# Nanobody replacements against a 4Fe-4S dicluster protein

The target is a 4Fe-4S dicluster domain-containing protein from the Bacteroidota/Chlorobiota group.

Target sequence: MAETTKQKKVKGAVVITAERCKGCGFCVEFCPPDALKLSEQYNKKGYHPPILISEELCNGCNICGLMCPDFAIYGFISAQKKGAKAA

Starting nanobody, numbered sequentially along the chain: QVQLVESGGGLVQAGGSLRLSCAASGRTSSILITGWFRQAPGKEREIVGAIASYKPKTYYADSVRGRVTISRDYAQNTVYLQMNSLKPEDTAVYYCAAIAAPDDYYYYYYGIKMYWGQGTQVTVSS

Predicted starting complex, target first:
């Protein structure tokens, strides 16, 4: 019987400054864990900013922040649920 | 650890076509996204488009949608930006950028870095 040590991703989060967003959609389409979607709501500029679908999906990689030319979103490692120590 | 060199810029008449190349060297297997950006004088840098390695996604900005195509040649570690129906407002310095994973990728998506090329000038005359 093989006992597998399941490797858990570090929990991530995003900060979204919705009013900076121009609705390009890049962060939604390119998020590796698909943790984002476009909001149905408009910001004051008339664009749909991103929102987080679920905090459990985000890994904190910050690809969204690195590519966003508007500085409207960034990702980070937010919390460590039990067992933060390596192995 | 990734170097990017753009080429293919130049002067072209409105309505013409141009293909830009982004040749990558170094740890090219760690590249997750290659993107094209542009910056015209007096304007903010803007994304033109991007292509991912970890899923079959390409992205194009609304300002260029339908006129550009991004493609990849894995053997040459090169990403291309094909631009058609060029307009004077496409005049800008075009930058290639890459987001690359760290050495210890499978533990975390921590330490992802973005690398930039030096840029190539595209000038579209009316």
């Amino acid at each position: 019987m093989a006992e597998t040590t399941k490797q858990k991703k570090v929990k991530g989060a995003v900060v979204i400054t919705a009013e900076r967003c121009k609705g390009c959609g890049f962060c939604v389409e390119f998020c590796p864990p698909d943790a984002l979607k476009l909001s149905e709501q408009y910001n004051k500029k008339g664009y749909h900013p991103p929102i987080l679908i679920s905090e459990e999906l985000c890994n904190g990689c910050n690809i969204c922040g690195l590519m966003c030319p508007d500085f409207a979103i960034y990702g980070f490692i937010s919390a460590q649920k039990k067992g933060a120590k390596a192995a | 650890q990734v170097q990017l060199v753009e080429s293919g810029g130049g002067l072209v008449q409105a309505g013409g076509s141009l293909r830009l190349s982004c040749a990558a060297s170094g740890r090219t297997s760690s590249i997750l996204i290659t993107g094209w950006f542009r910056q015209a004088p007096g304007k903010e840098r803007e994304i033109v488009g991007a292509i991912a390695s970890y899923k079959p996604k390409t992205y194009y900005a609304d300002s260029v949608r339908g006129r550009v195509t991004i493609s990849r040649d894995y053997a040459q570690n090169t990403v291309y930006l094909q631009m058609n129906s060029l307009k004077p407002e496409d005049t800008a310095v075009y930058y290639c950028a890459a987001i690359a994973a760290p050495d210890d990728y499978y533990y975390y998506y921590y330490g992802i870095k973005m690398y930039w090329g030096q840029g190539t000038q595209v000038t579209v005359s009316s």

All structures and outcomes here are computed rather than measured, so real binding may differ.

## Design 1: Y106F

The Y106F variant shows essentially unchanged predicted binding. Binder Tyr106 sits in CDR3 without a lasting target contact, and Phe makes none either, so the missing hydroxyl probably has little to do at the interface. The starting sequence remains the best design so far.

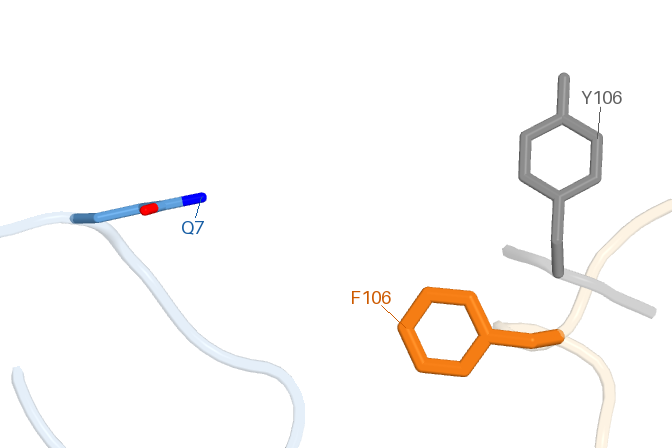
Y106F near target Gln7, with the old side chain in gray, the new one in orange and the target residue in blue. Only one of the repeated predictions is pictured each time, with dashes for its possible hydrogen bonds; the description keeps to bonds found in a majority of the models.

## Design 2: Y106V and I112L

With Y106V and I112L, the binder is predicted to bind more readily, and both replacements carry forward. In CDR3, Val106 stays out of contact, while Leu112 keeps Ile's contacts with target Cys61 and Ile63 but leaves Leu66. Binder Tyr54 also reaches target Ile63. Leucine's different branching may suit this nonpolar patch, though the effects of the two replacements cannot be separated here.

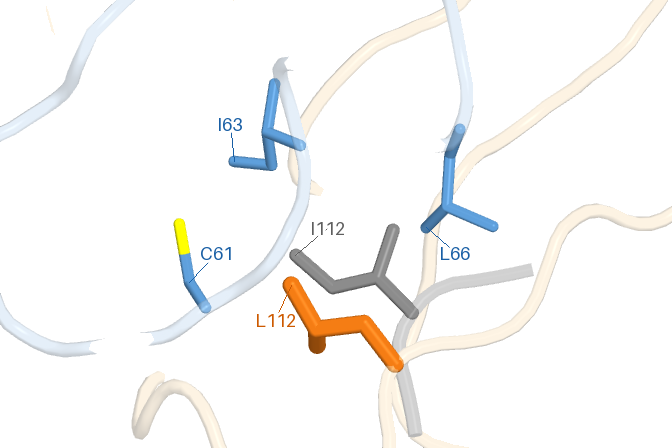
I112L beside target Cys61, Ile63 and Leu66.

## Design 3: L32Q, I99L and Y108F

Modelling L32Q, I99L and Y108F suggests poorer binding, so Design 2 stays the best design so far. In CDR1, Gln32 gives up Leu's faint contact with target Ile63. In CDR3, Leu99 retains target Ile63 and Leu66 but loses Met67, and position 108 remains unengaged.

Binder Leu112 and Met114 also lose target Cys61 and Leu66, respectively. Looser nonpolar packing may outweigh the contacts gained by binder Ile33 and Tyr110.

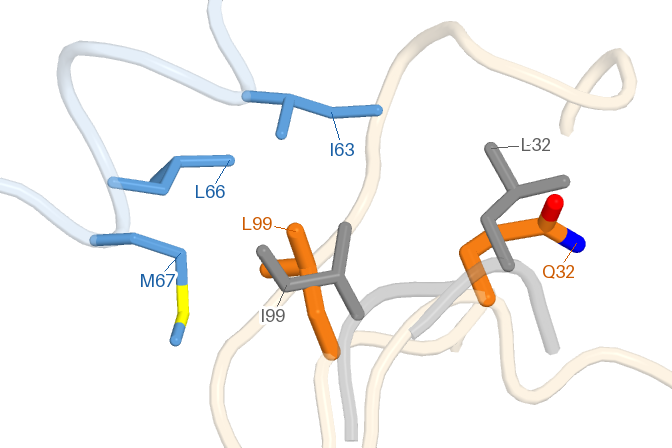
I99L and L32Q with target Ile63, Leu66 and Met67.

## Design 4: I33D, Y108E and Y110D

The I33D, Y108E and Y110D variant shows far poorer predicted binding and is dropped. Beforehand, Ile33 in CDR1 lies against target Phe30 and Ile63; in CDR3, Tyr110 meets target Ile77 and Tyr108 has no stable partner. The variant cannot be placed reliably, so its contacts are unknown. A plausible cause is the cost of taking carboxylates out of water and setting them against hydrophobic side chains.

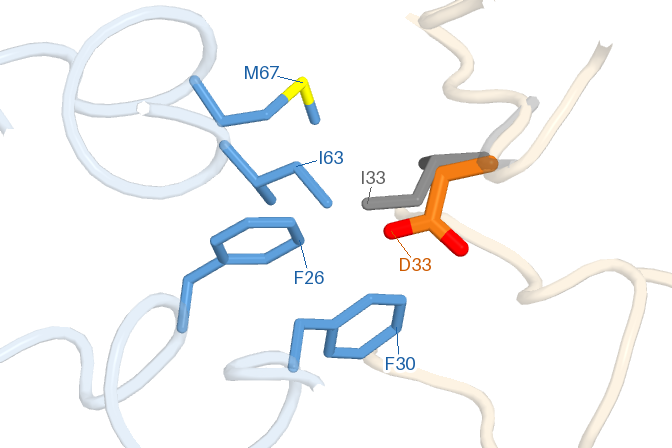
I33D superimposed on the earlier design's pose, with target Phe26, Phe30, Ile63 and Met67.

## Design 5: L112F

With L112F, the binder is expected to bind less readily, so Leu112 stays. Phe touches the same target residues, Cys61 and Ile63, but its surroundings shift: binder Ile33 and Tyr54 lose target Ile63, and binder Tyr109 loses target Pro32. The larger ring probably crowds its neighbours, and new contacts from binder Ile47 and Ala50 apparently do not compensate.

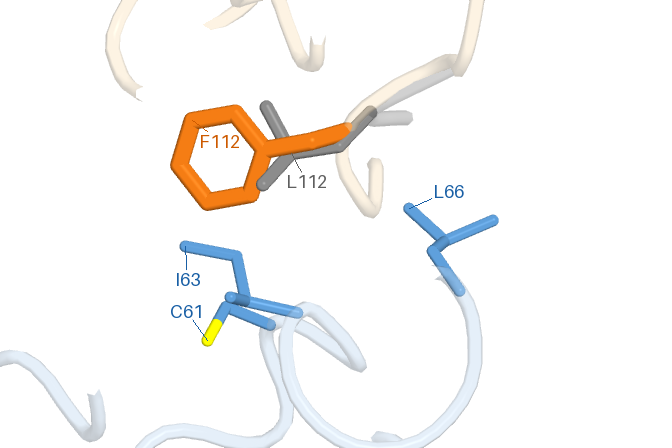
L112F next to target Cys61, Ile63 and Leu66.

## Design 6: T58I, A100S and A101S

Modelling T58I, A100S and A101S suggests better binding, making this the best design so far. In CDR2, Thr58 grazes target Phe30, and Ile58 only brushes that residue and Glu29. CDR3 positions 100 and 101 have no persistent contact before or after.

Elsewhere, binder Ile33 gains target Met67, and framework Glu44 forms a salt bridge with target Lys22. The benefit may therefore be indirect, and no single replacement can take the credit.

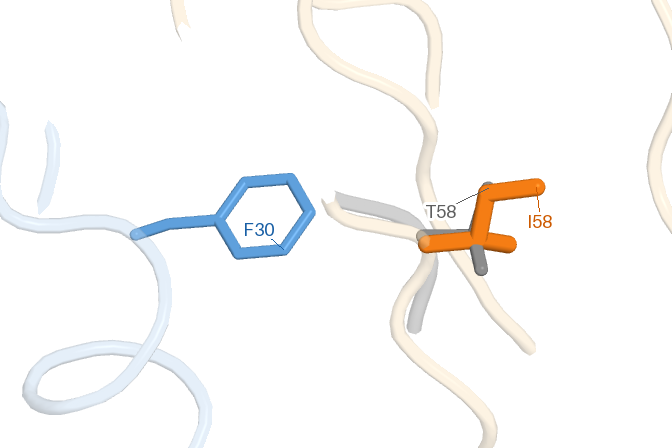
T58I near target Phe30.

## Design 7: P56D

The P56D variant shows better predicted binding and becomes the best design so far. Neither Pro nor Asp at this CDR2 position holds a target contact. Neighbouring Lys55 settles against target Phe30 but loses its hydrogen bond to the target's Cys31 backbone. Binder Ile47 gains target Cys24, while binder Ile33 and Ala50 leave target Phe30. Removing proline may relax the loop, but these mixed changes do not clearly explain the gain.

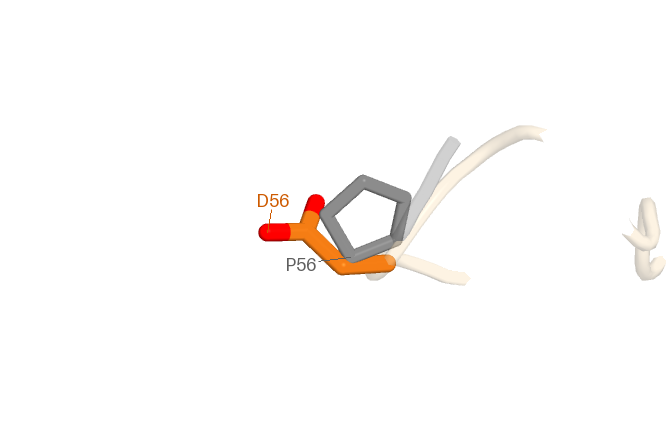
P56D, with no target residue close enough to draw.

## Design 8: K57Y

With K57Y, the binder is predicted to bind much as before. Lys57 in CDR2 only skims target Glu29 and Phe30, whereas Tyr hydrogen-bonds to the Glu29 backbone and rests against Phe30. Extra contacts need not bring a net gain, perhaps because a new hydrogen bond replaces one with water. Lys57 stays.

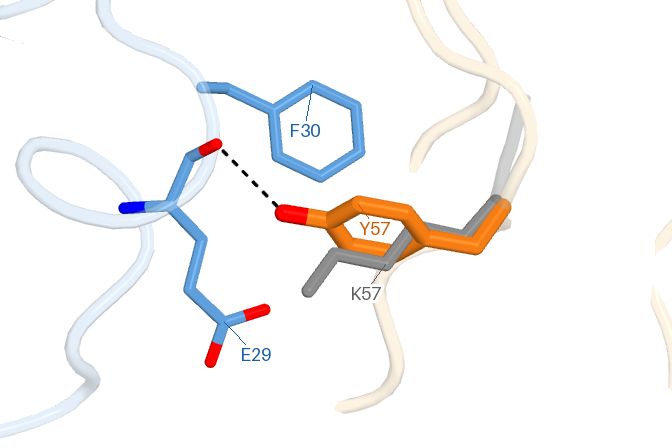
K57Y beside target Glu29 and Phe30.

## Design 9: I99A and Y109F

Modelling I99A and Y109F suggests little change in binding, and neither is kept. Binder Ile99 spans target Ile63, Leu66 and Met67, while the short Ala scarcely reaches Leu66. Also in CDR3, Phe109 keeps Tyr's contacts with target Pro32 and Cys61 and adds Ile63. Either that helps offset the loss, or position 99 contributes less than its contacts imply.

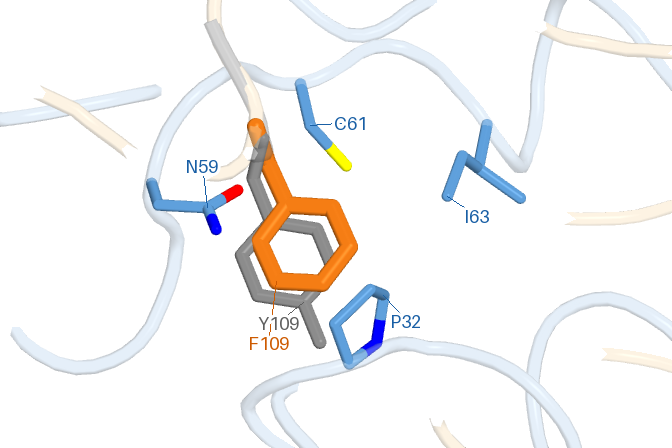
Y109F among target Pro32, Asn59, Cys61 and Ile63.

## Design 10: D103Y and V106Y

The D103Y and V106Y variant shows about the same predicted binding and is set aside. In CDR3, Asp103 has no regular partner, Tyr103 merely grazes target Ala86, and position 106 stays unengaged. Restoring Tyr106 without apparent cost hints that I112L matters more in Design 2, although D103Y clouds the comparison.

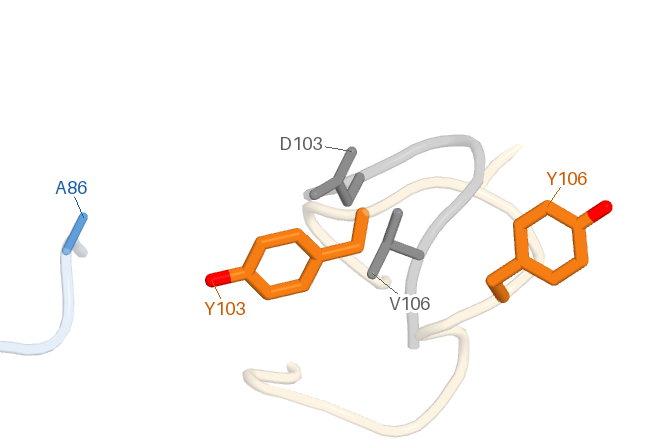
D103Y and V106Y with target Ala86.

## Design 11: K57H

With K57H, the binder is expected to bind about as readily as before. His57 leans on target Phe30, where Lys only brushes that ring and Glu29. As with Tyr, an aromatic contact from this position seems to add little, and Design 7 remains the best design so far.

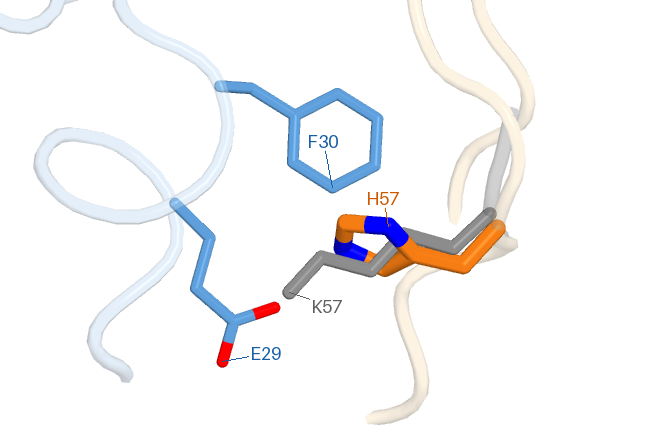
K57H next to target Glu29 and Phe30.

## Design 12: Y54W, K57Q and Y59H

Modelling Y54W, K57Q and Y59H suggests roughly unchanged binding, so these CDR2 replacements are not adopted. Binder Trp54 keeps target Pro32 but loses Ile63 and the hydrogen bond to the Phe30 backbone. Binder His59 keeps target Phe26 and Phe30 and adds Glu29, but loses Cys24, including its backbone hydrogen bond. Binder Gln57 turns a glancing contact into hydrogen bonds with target Glu29, which may help balance those losses.

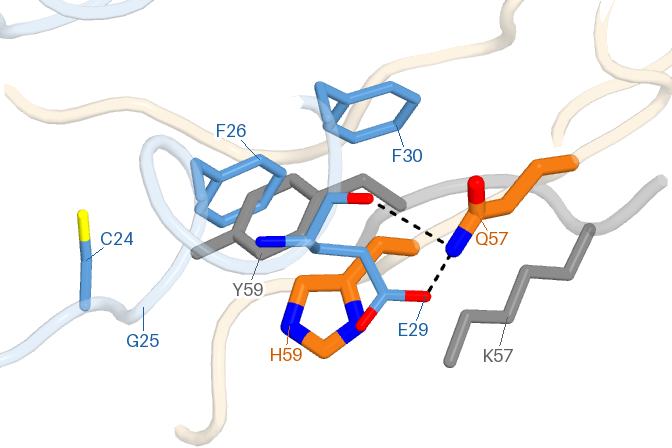
Y59H and K57Q with target Cys24, Gly25, Phe26, Glu29 and Phe30.

## Design 13: I99P and Y109K

The I99P and Y109K variant shows no clear change in computed binding and is not carried forward. Binder Pro99 retains target Leu66 and Met67 but not Ile63. Binder Lys109 leaves target Pro32 and Cys61 for Val10, and binder Ile33 trades target Ile63 for Phe26. The ring at position 109 thus looks dispensable, at least in this combination.

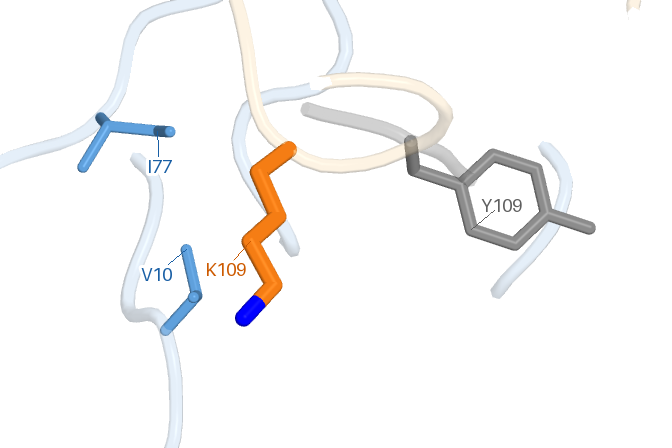
Y109K with target Val10 and Ile77, the old binder superimposed on the new pose.

## Design 14: Y107F, Y109H and M114L

With Y107F, Y109H and M114L, the binder is predicted to bind much as before, and none is retained. In CDR3, Phe107 loses Tyr's faint contact with target Gln7. Binder His109 only skims target Asn59 and Cys61, where Tyr rests against Pro32 and Cys61. Binder Leu114 holds target Leu66 but, unlike Met, misses Met67. Framework Ile47 gains target Pro69, yet the contacts do not really explain why the losses cost so little.

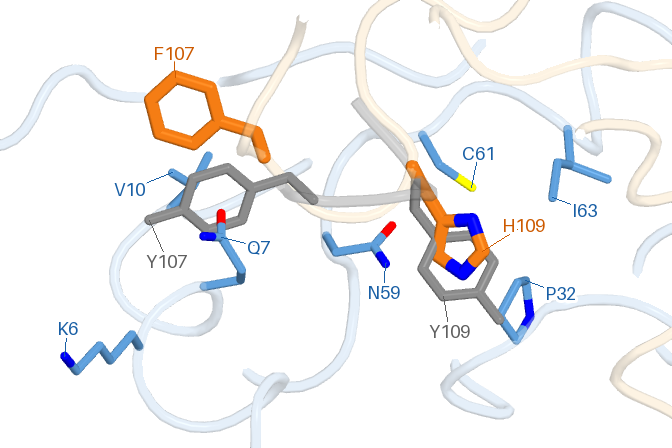
Y109H and Y107F with target Lys6, Gln7, Val10, Pro32, Asn59, Cys61 and Ile63.

## Design 15: Y54H and Y59W

Modelling Y54H and Y59W suggests similar binding, leaving Design 7 the best design so far. Binder His54 loses Tyr's hold on target Phe30, Pro32 and Ile63. Binder Trp59 gives up the hydrogen bond to the target's Cys24 backbone but spreads across Cys24, Gly25, Phe26, Glu29 and Phe30. Its broader ring may make up for the lost contacts.

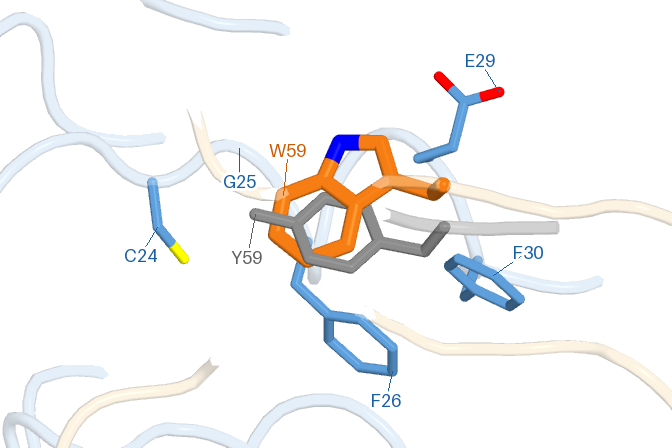
Y59W against target Cys24, Gly25, Phe26, Glu29 and Phe30.

## Design 16: I99F and Y107F

The I99F and Y107F variant shows far poorer predicted binding and is discarded. Binder Phe99 keeps target Leu66 and Met67 but loses Ile63, and binder Phe107 again leaves target Gln7. Binder Ile33 shifts from target Met67 to Phe30, while binder Glu44 parts from both target Lys22 and the like-charged Asp70.

Since Y107F is tolerated in Design 14, the likelier cause is a ring too bulky for position 99, although I99F is not tested alone.

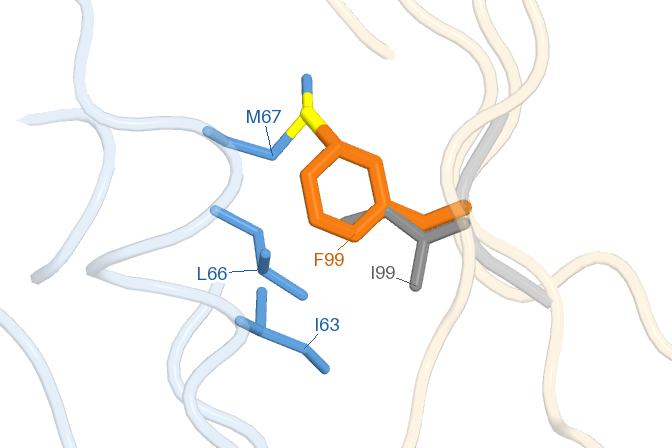
I99F beside target Ile63, Leu66 and Met67.

## The resulting sequence

Design 7 is the best overall, with far better predicted binding than the start. It carries P56D, T58I, A100S, A101S, Y106V and I112L.

Final sequence: QVQLVESGGGLVQAGGSLRLSCAASGRTSSILITGWFRQAPGKEREIVGAIASYKDKIYYADSVRGRVTISRDYAQNTVYLQMNSLKPEDTAVYYCAAISSPDDYVYYYYGLKMYWGQGTQVTVSS

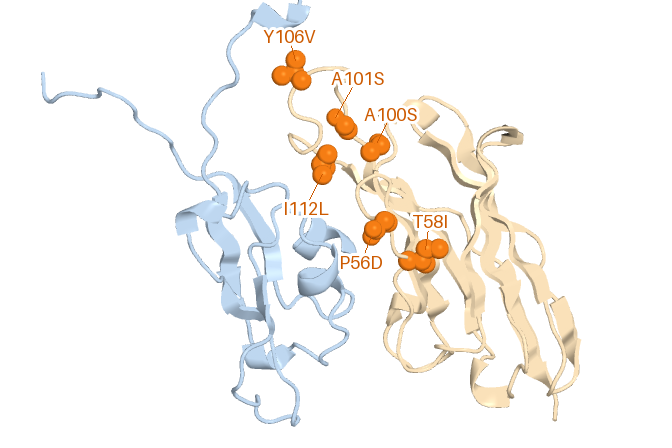
The whole final complex, with the target in pale blue, the binder in pale orange and side chains that differ from the start as orange spheres.

## What this target wants from a binder

The predictions favor nonpolar side chains over target Ile63, Leu66 and Met67, supplied by binder Ile33, Phe37, Ile99, Leu112 and Met114. Size seems to matter: Leu is preferred to Phe at 112, and Ile is a sound choice at 99, where designs with Ala or Pro hold level and those with Leu or Phe fall back, always alongside other replacements.

Around target Cys24, Phe26, Phe30 and Pro32, the favored design uses aromatic binder residues, Tyr54 and Tyr59, which also hydrogen-bond to the target backbone. Other rings are tolerated there in combination, and binder positions 57 and 109 are more permissive still. Binder Lys55 and Glu44 supply complementary charges for target Asp34 and Lys22, respectively.

Away from direct contact, the predictions favor Asp56 and, as a group, Ile58, Ser100 and Ser101 in the binder's loops. They argue against making binder positions 33, 108 and 110 acidic together, and against bulky rings at 112 and probably 99.